Student: The target is an SseB protein N-terminal domain-containing protein from Rathayibacter, possibly just one domain of it: MTPRGGPPARPLKPGPARNAPAREALEALVAEPTREGVTRLLDACLAGSLVVDVTGSQPGGVPHVRTVATTTGEQVLPLFTSTDEVRAAVPRQQHPRVQMLVLPGREAFALIGTADFVAVQLDPGSIAQVIARSFIEDALGT

The starting design is an 86-residue minibinder: MLKLLVKKFSKEANIVELVSKKGGSAYSFLFRIKELVSEKELDKAAKKKEKEFKKELKKEGKAKSKIYFIKNNYGKSQTINIEVQE

The predicted pose of the binder on its target:
Amino acid sequence: MTPRGGPPARPLKPGPARNAPAREALEALVAEPTREGVTRLLDACLAGSLVVDVTGSQPGGVPHVRTVATTTGEQVLPLFTSTDEVRAAVPRQQHPRVQMLVLPGREAFALIGTADFVAVQLDPGSIAQVIARSFIEDALGT
Amino acid sequence: MLKLLVKKFSKEANIVELVSKKGGSAYSFLFRIKELVSEKELDKAAKKKEKEFKKELKKEGKAKSKIYFIKNNYGKSQTINIEVQE
Repeated sequence: MTPRGGPPARPLKPGPARNAPAREALEALVAEPTREGVTRLLDACLAGSLVVDVTGSQPGGVPHVRTVATTTGEQVLPLFTSTDEVRAAVPRQQHPRVQMLVLPGREAFALIGTADFVAVQLDPGSIAQVIARSFIEDALGT
Repeated sequence: MLKLLVKKFSKEANIVELVSKKGGSAYSFLFRIKELVSEKELDKAAKKKEKEFKKELKKEGKAKSKIYFIKNNYGKSQTINIEVQE
């Protein structure tokens, strides 16, 4: 298909929808939990892309980020190292309705500031590692 | 530190020690629910883990530690995360 006219003034679309370094760091953390492993994971997330589940968003509207809640009502932000991980987390009958947004990892982490999220949960359909909000904030420099 | 608690749950949970820039420390215990359960059953499991953790903290002389219970229920995945702060 032909591209749009004129060269874009901004960077092209984000890189691949799979953040292999982040997934590898996440797998390594599960295999041998260490403080250095958490740091490596967060750095890999910031260096690449993460996927956000925006199922339920209206065309042309503000993206609706799917979240989950704790037993006492606090919100947790699910983030994914790949589009395949979103499908792994979602029941098959819901797959036709899934909507995804690929963001730079820094912008995905910054979503933690849009509500009173207490944590991020990475790859809920497989590893399901929870990272407390304070570590996300430390990684962002806030 | 929480050496005995960490050893007790090391085969059941993914455990990560987290140290803040301000010198405080926390341990993150992640328990995966392998077969999906109802919200009520997940709440019951989380309360059971809370009781177990408080009992073990008392044995280590750490009964005043803060404990947070984070339950996640995303599609096909359920977890209980317990943050213990000294």

What is the site like?

Tutor: It spans strands, helices and loops, mixing hydrophobic patches with polar groups. Every structure and outcome we discuss is computed, not measured in an experiment. Each design adds mutations to the best binder so far, called the reference.

Student: What does mutating the binder's leucine 30 to threonine do to affinity?

Tutor: It raises predicted affinity greatly, and this becomes the reference. The starting design cannot be placed reliably, whereas this one docks with Thr30, on its second strand, grazing the target's Ile127 and Ala128. Threonine probably helps by being small enough to fit.

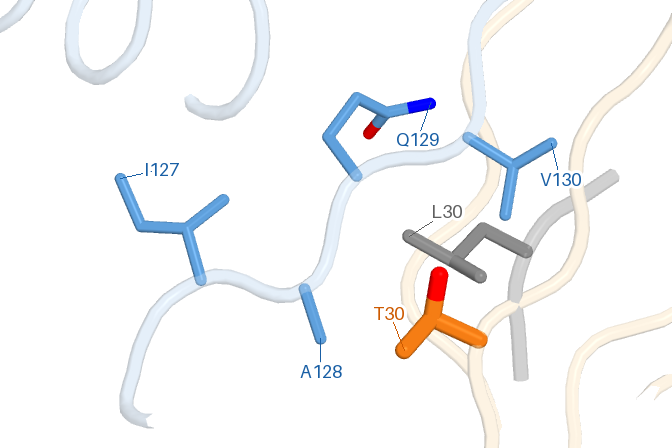
Leucine 30 to threonine near target Ile127 and Ala128, with the old side chain gray, the new one orange and target residues blue. The close-ups each come from a single predicted structure, whose polar contacts are dashed; only those that persist from model to model count as bonds in the text.

Student: Is the design with isoleucine 70 to leucine and tyrosine 74 to isoleucine a better binder?

Tutor: No, it is predicted worse, so the reference stays. On the binder's third strand, residue 70 keeps target Val76 but trades Val130 for Thr70. Residue 74 loses its hydrogen bond to target Asp53 and much of its broad packing. Either mutation could be responsible.

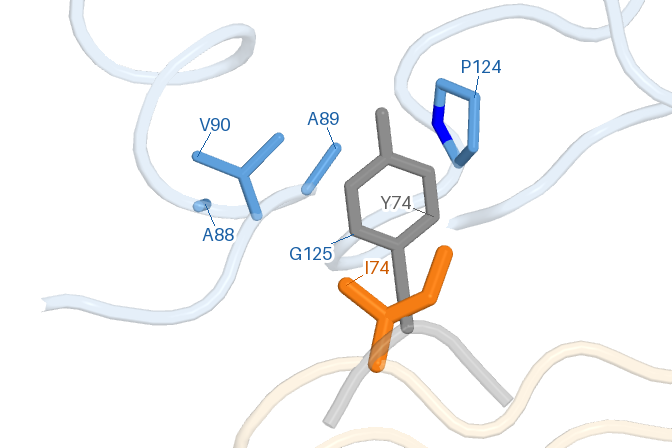
Tyrosine 74 to isoleucine near target Ala89, Pro124 and Gly125, with the old binder laid onto the new pose.

Student: Tell me whether valine 16 to glycine with tyrosine 74 to asparagine hurts or helps.

Tutor: It hurts predicted binding badly. The binder's first-strand Val16 rests against target Leu29, Val30, Pro33 and Gln129, while glycine only brushes Pro33. Binder Asn74 bonds to the target's Ala88 backbone but covers less surface than tyrosine. Lost packing is the likely cost.

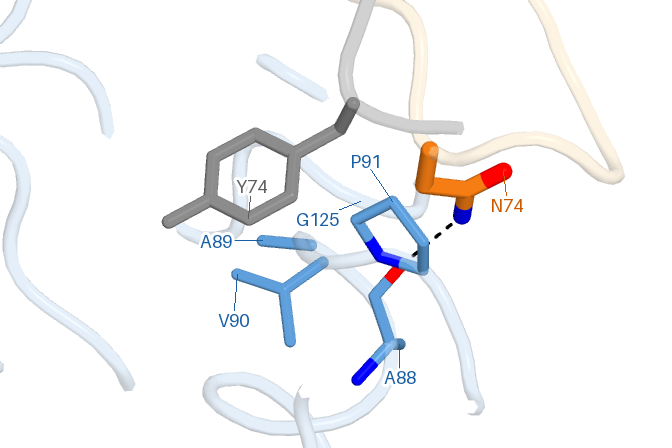
Tyrosine 74 to asparagine near target Ala88, Ala89 and Val90, with the old binder laid onto the new pose.

Student: Does phenylalanine 69 to isoleucine strengthen or weaken the complex?

Tutor: It strengthens the modelled complex and is carried forward. Both residues lie against target Thr71 and share a backbone hydrogen bond with it, so local contacts don't explain the gain. Isoleucine's preference for strands may contribute. Elsewhere, binder Asn14 and Ser28 gain bonds to the target backbone, while Val16 loses some packing.

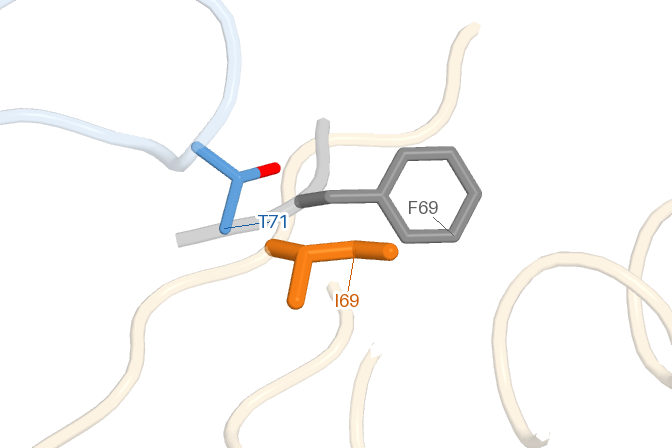
Phenylalanine 69 to isoleucine beside target Thr71.

Student: Do tyrosine 68 to lysine, tyrosine 74 to asparagine and glutamate 86 to aspartate reduce the binder's hold?

Tutor: Yes, the predicted hold is reduced. Binder residue 68 gains a salt bridge with target Glu74 but leaves Thr70. Binder residue 74 gives up target Arg66, Pro124 and Gly125, and residue 86 makes no lasting contact either way. Losing both aromatic rings may outweigh the new polar contacts.

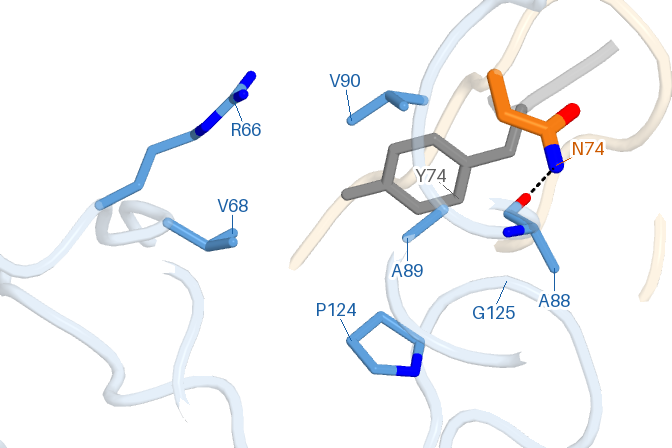
Tyrosine 74 to asparagine near target Arg66, Ala88, Ala89 and Pro124.

Student: Good or bad for binding: isoleucine 69 to arginine?

Tutor: Very bad, by the prediction. Arginine still hydrogen-bonds to target Thr71, but the backbone pairing and packing there vanish, and the binder's neighboring Tyr68 leaves target Thr70 and Glu74. This suggests residue 69 helps keep the strand aligned.

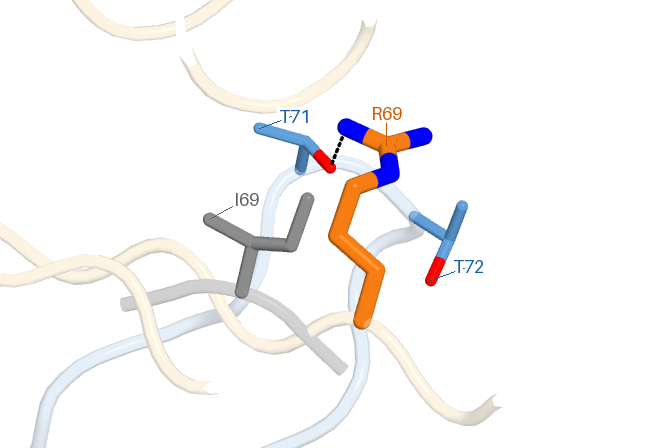
Isoleucine 69 to arginine beside target Thr71 and Thr72.

Student: What do valine 16 to histidine, glutamate 17 to aspartate and asparagine 81 to phenylalanine do to affinity?

Tutor: They lower predicted affinity sharply, leaving no reliable placement. In the reference, Val16 meets target Leu29, Glu17 forms a salt bridge with target Arg35, and fourth-strand Asn81 bonds to target Gln121 and the Ala128 backbone. Phenylalanine's side chain cannot make those bonds, though its share of the blame is unknown.

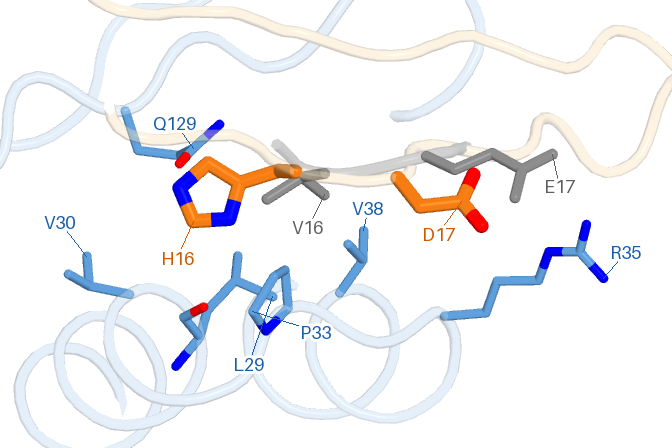
Valine 16 to histidine and glutamate 17 to aspartate near target Leu29 and Arg35.

Student: Is the design with threonine 30 to methionine and asparagine 72 to glutamate predicted to bind better?

Tutor: No, it is predicted far worse. Binder Asn72 hydrogen-bonds to target Gln121, which glutamate merely skims. Met30 adds bulk to the binder yet only grazes target Ile127. Binder Asn14 and Ser28 also lose their bonds to the target backbone, suggesting a wider disturbance.

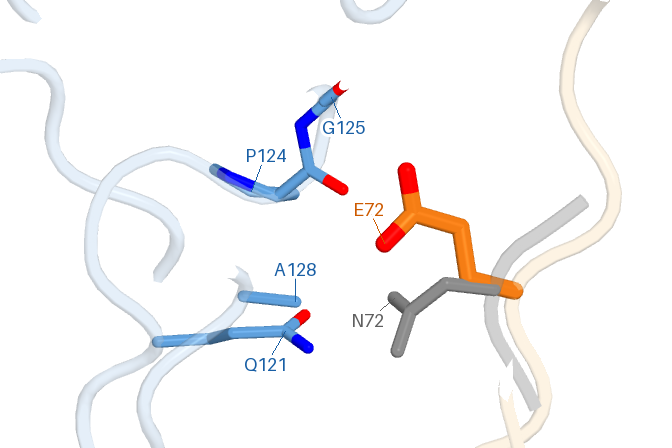
Asparagine 72 to glutamate near target Gln121 and Pro124.

Student: Say whether leucine 18 to isoleucine with threonine 30 to methionine hurts or helps.

Tutor: It hurts greatly in the prediction. Binder residue 18 still meets target Val38 and Phe135, and residue 30 still makes only light contact, although hydrogen bonds to target Ile127 and Arg66 disappear elsewhere. The local contacts explain little. Methionine 30 is suspect after appearing in two poor designs, but neither isolates it.

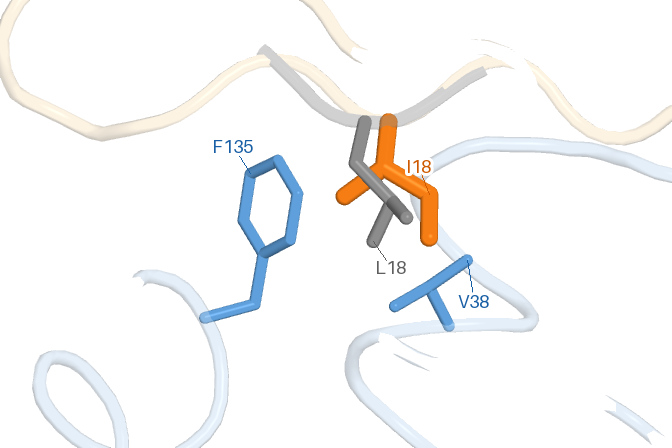
Leucine 18 to isoleucine beside target Val38 and Phe135.

Student: Do arginine 32 to serine and glycine 75 to glutamate strengthen or weaken the complex?

Tutor: They strengthen the predicted complex, giving a new reference. Binder residue 32 surrenders its bonds to the backbone of target Ser126 and Ile127. However, in a binder loop where glycine makes no lasting contact, Glu75 reaches target Arg92 through a salt bridge, packing and a bond to its backbone.

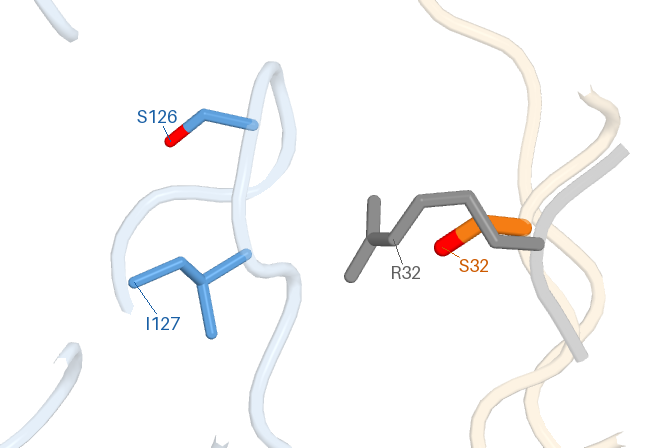
Arginine 32 to serine near target Ser126 and Ile127.

Student: Does changing glutamate 75 back to glycine reduce the hold?

Tutor: Yes, the computed hold is reduced, so glutamate stays. The contacts with target Arg92 disappear, as does the bond from binder Asn72 to target Gln121. This isolates a benefit from Glu75, plausibly through charge pairing.

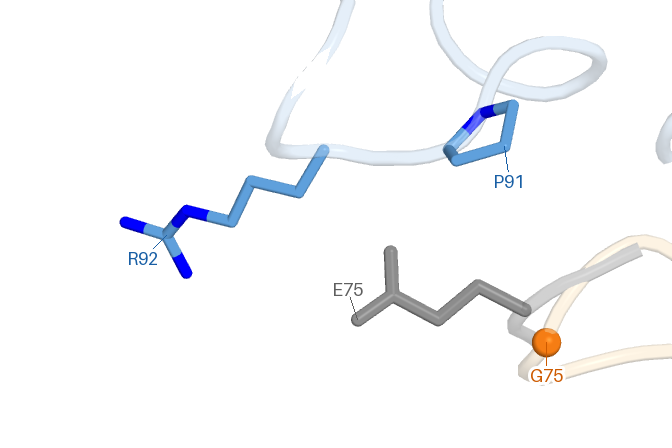
Glutamate 75 to glycine near target Pro91 and Arg92.

Student: Good or bad for binding: asparagine 14 to valine with leucine 18 to tryptophan?

Tutor: Predicted to be very bad, with no dependable docking. Valine cannot reproduce the bonds from binder Asn14 to the backbone of target Leu29 and Val30. Tryptophan may also be too large for leucine's place among target Val38, Ile131 and Phe135.

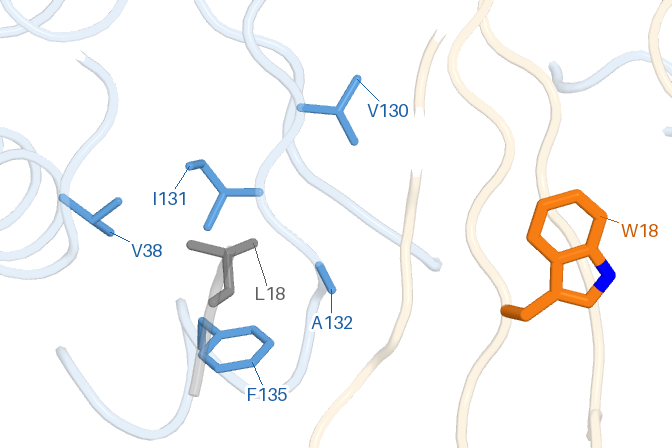
Leucine 18 to tryptophan near target Val38, Ile131 and Phe135, with the variant laid onto the earlier design's pose.

Student: What does isoleucine 15 to valine do to affinity?

Tutor: Nothing meaningful; predicted affinity holds steady and the reference stays. Either residue only brushes target Pro33, so trimming a carbon probably costs little.

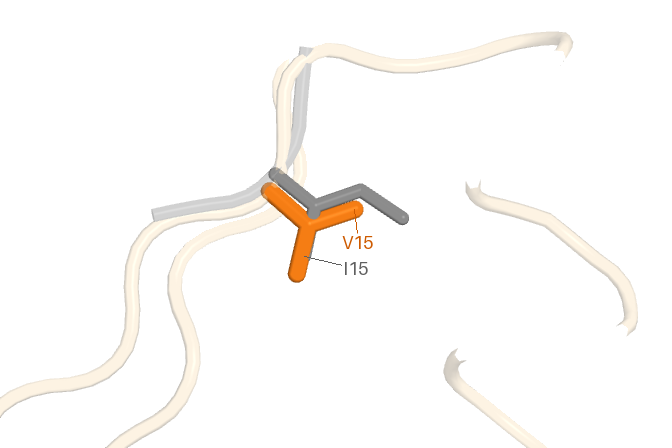
Isoleucine 15 to valine, with no target residue close enough to draw.

Student: Do valine 19 to isoleucine, serine 28 to histidine and threonine 30 to isoleucine make a better binder?

Tutor: No, it is predicted far worse and has no convincing placement. In the reference, Val19 lies against target Arg35, Ser28 bonds to target Gln129 and the Val130 backbone, and Thr30 skims target Ile127 and Ala128. All three replacements are larger, so crowding is plausible.

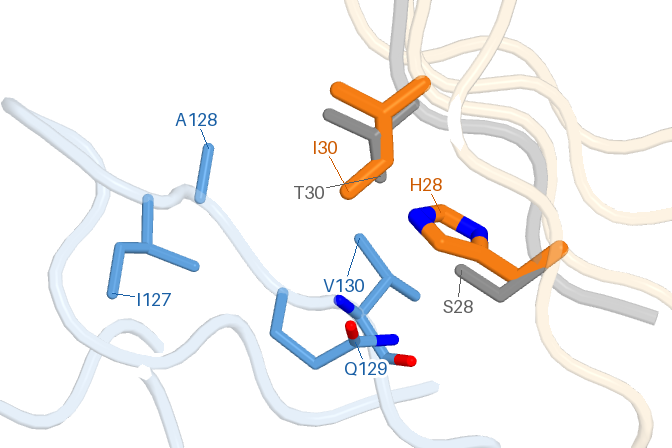
Serine 28 to histidine and threonine 30 to isoleucine near target Ile127 through Val130.

Student: Tell me whether asparagine 14 to glutamate, valine 19 to lysine and glutamate 75 to glycine hurt or help.

Tutor: They hurt modelled binding severely. Binder residue 14 stops bonding to the target backbone and just rests on Val30. Lysine puts a positive charge beside the target's positive Arg35, and glycine abandons target Arg92. Each could contribute.

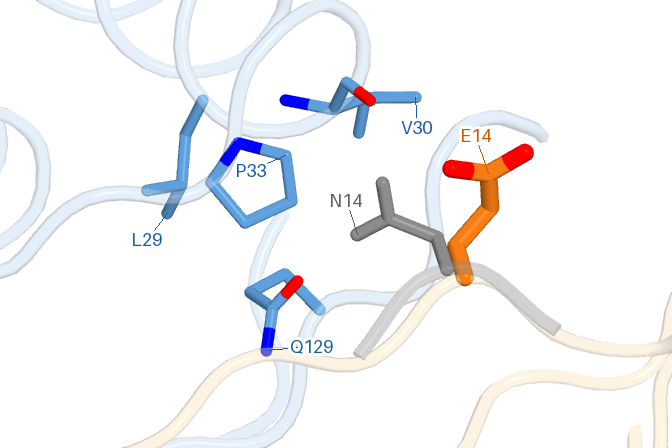
Asparagine 14 to glutamate near target Leu29 and Val30.

Student: Do serine 25 to tyrosine, asparagine 81 to aspartate and glutamate 83 to tyrosine strengthen or weaken the complex?

Tutor: They weaken the predicted complex greatly. Binder Tyr25 gains only a glancing contact with target Arg35, while Tyr83 sits more fully on target Val130 and Ala132. Binder Asp81 keeps the bond to target Gln121 but loses the one to the Ala128 backbone, perhaps because aspartate lacks asparagine's hydrogen-bond donor. Binder Ala26 and Ile70 lose packing too.

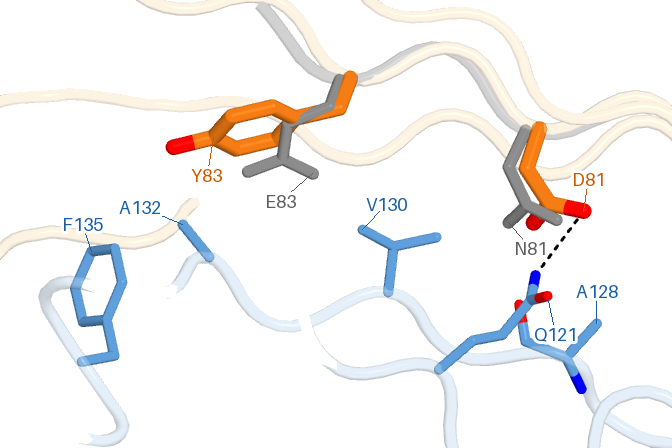
Asparagine 81 to aspartate and glutamate 83 to tyrosine near target Gln121, Ala128, Val130 and Ala132.

Student: Do asparagine 14 to glutamate, valine 16 to glycine and isoleucine 69 to methionine reduce the hold?

Tutor: Yes, the expected hold is much reduced, and the binder's position becomes uncertain. In the reference, these residues engage the target's Leu29 and Val30 backbone, Gln129 and Thr71, respectively. Glycine may also loosen the first strand, but the effects cannot be separated.

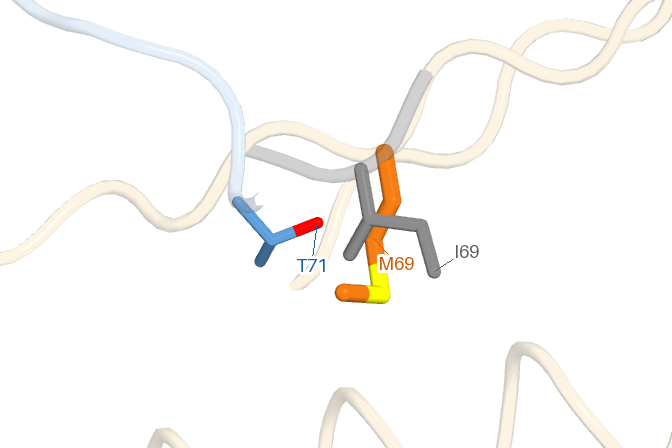
Isoleucine 69 to methionine beside target Thr71.

Student: Good or bad for binding: tyrosine 74 to asparagine with glutamate 75 to glycine?

Tutor: Bad, as modelled. Binder residue 74 exchanges target Ala89, Pro124 and Gly125 for Val90 and a bond to the Ala88 backbone, while glycine loses target Arg92. Since that glycine is unfavorable alone, asparagine's own cost is unclear.

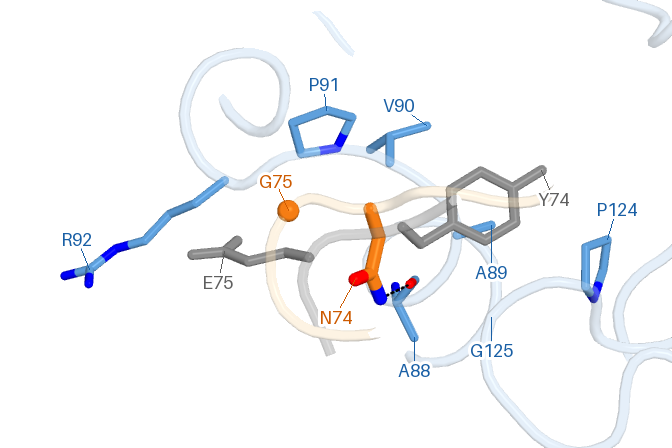
Tyrosine 74 to asparagine and glutamate 75 to glycine near target Ala88, Ala89, Arg92 and Pro124.

Student: What do leucine 18 to methionine, serine 20 to aspartate and glutamate 83 to leucine do to affinity?

Tutor: They raise predicted affinity, and this becomes the reference. Binder Met18 retains target Val38, Ile131 and Phe135. Binder Asp20 keeps Phe135 and adds a hydrogen bond to target Ser134, despite the like charge of target Asp138 nearby. Binder Leu83 settles against target Val130 and Ala132, a nonpolar patch that glutamate hardly engages. That better match may help, but no single mutation can take the credit.

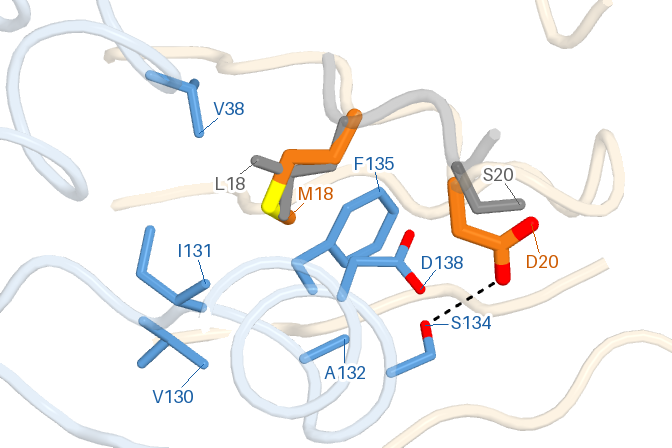
Leucine 18 to methionine and serine 20 to aspartate near target Val38, Ser134, Phe135 and Asp138.

Student: Which design is best overall?

Tutor: That one, with a confidently modelled interface and far better predicted binding than the start. It carries Met18, Asp20, Thr30, Ser32, Ile69, Glu75 and Leu83: MLKLLVKKFSKEANIVEMVDKKGGSAYSFTFSIKELVSEKELDKAAKKKEKEFKKELKKEGKAKSKIYIIKNNYEKSQTINILVQE

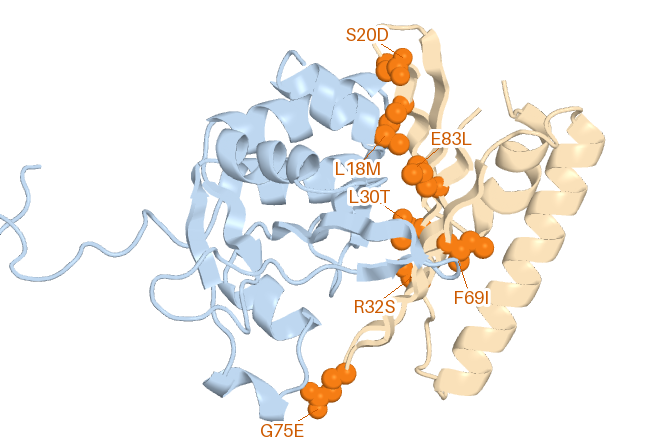
The whole final complex, with the target pale blue, the binder pale orange and side chains that differ from the start as orange spheres.

Student: So what does this target want from a binder?

Tutor: The predictions favor strands that combine fitted hydrophobic packing with short polar side chains. For packing, that means methionine or leucine at binder position 18 against target Phe135, isoleucine at 69 along target Thr71, and leucine at 83 over target Val130, with the binder's Tyr68, Ile70 and Tyr74 retained.

For hydrogen bonds, they favor keeping binder Asn14, Ser28, Asn72 and Asn81, along with a compact threonine at 30. Glutamate at 75 also helps, although its pairing with target Arg92 is not among the final model's steady contacts.

The predictions disfavor leucine at 30, arginine at 69 and glycine at 75. Less certainly, since these mutations come in combinations, they argue against large rings at 18, 28 or 81, glycine at 16, and a positive charge facing target Arg35.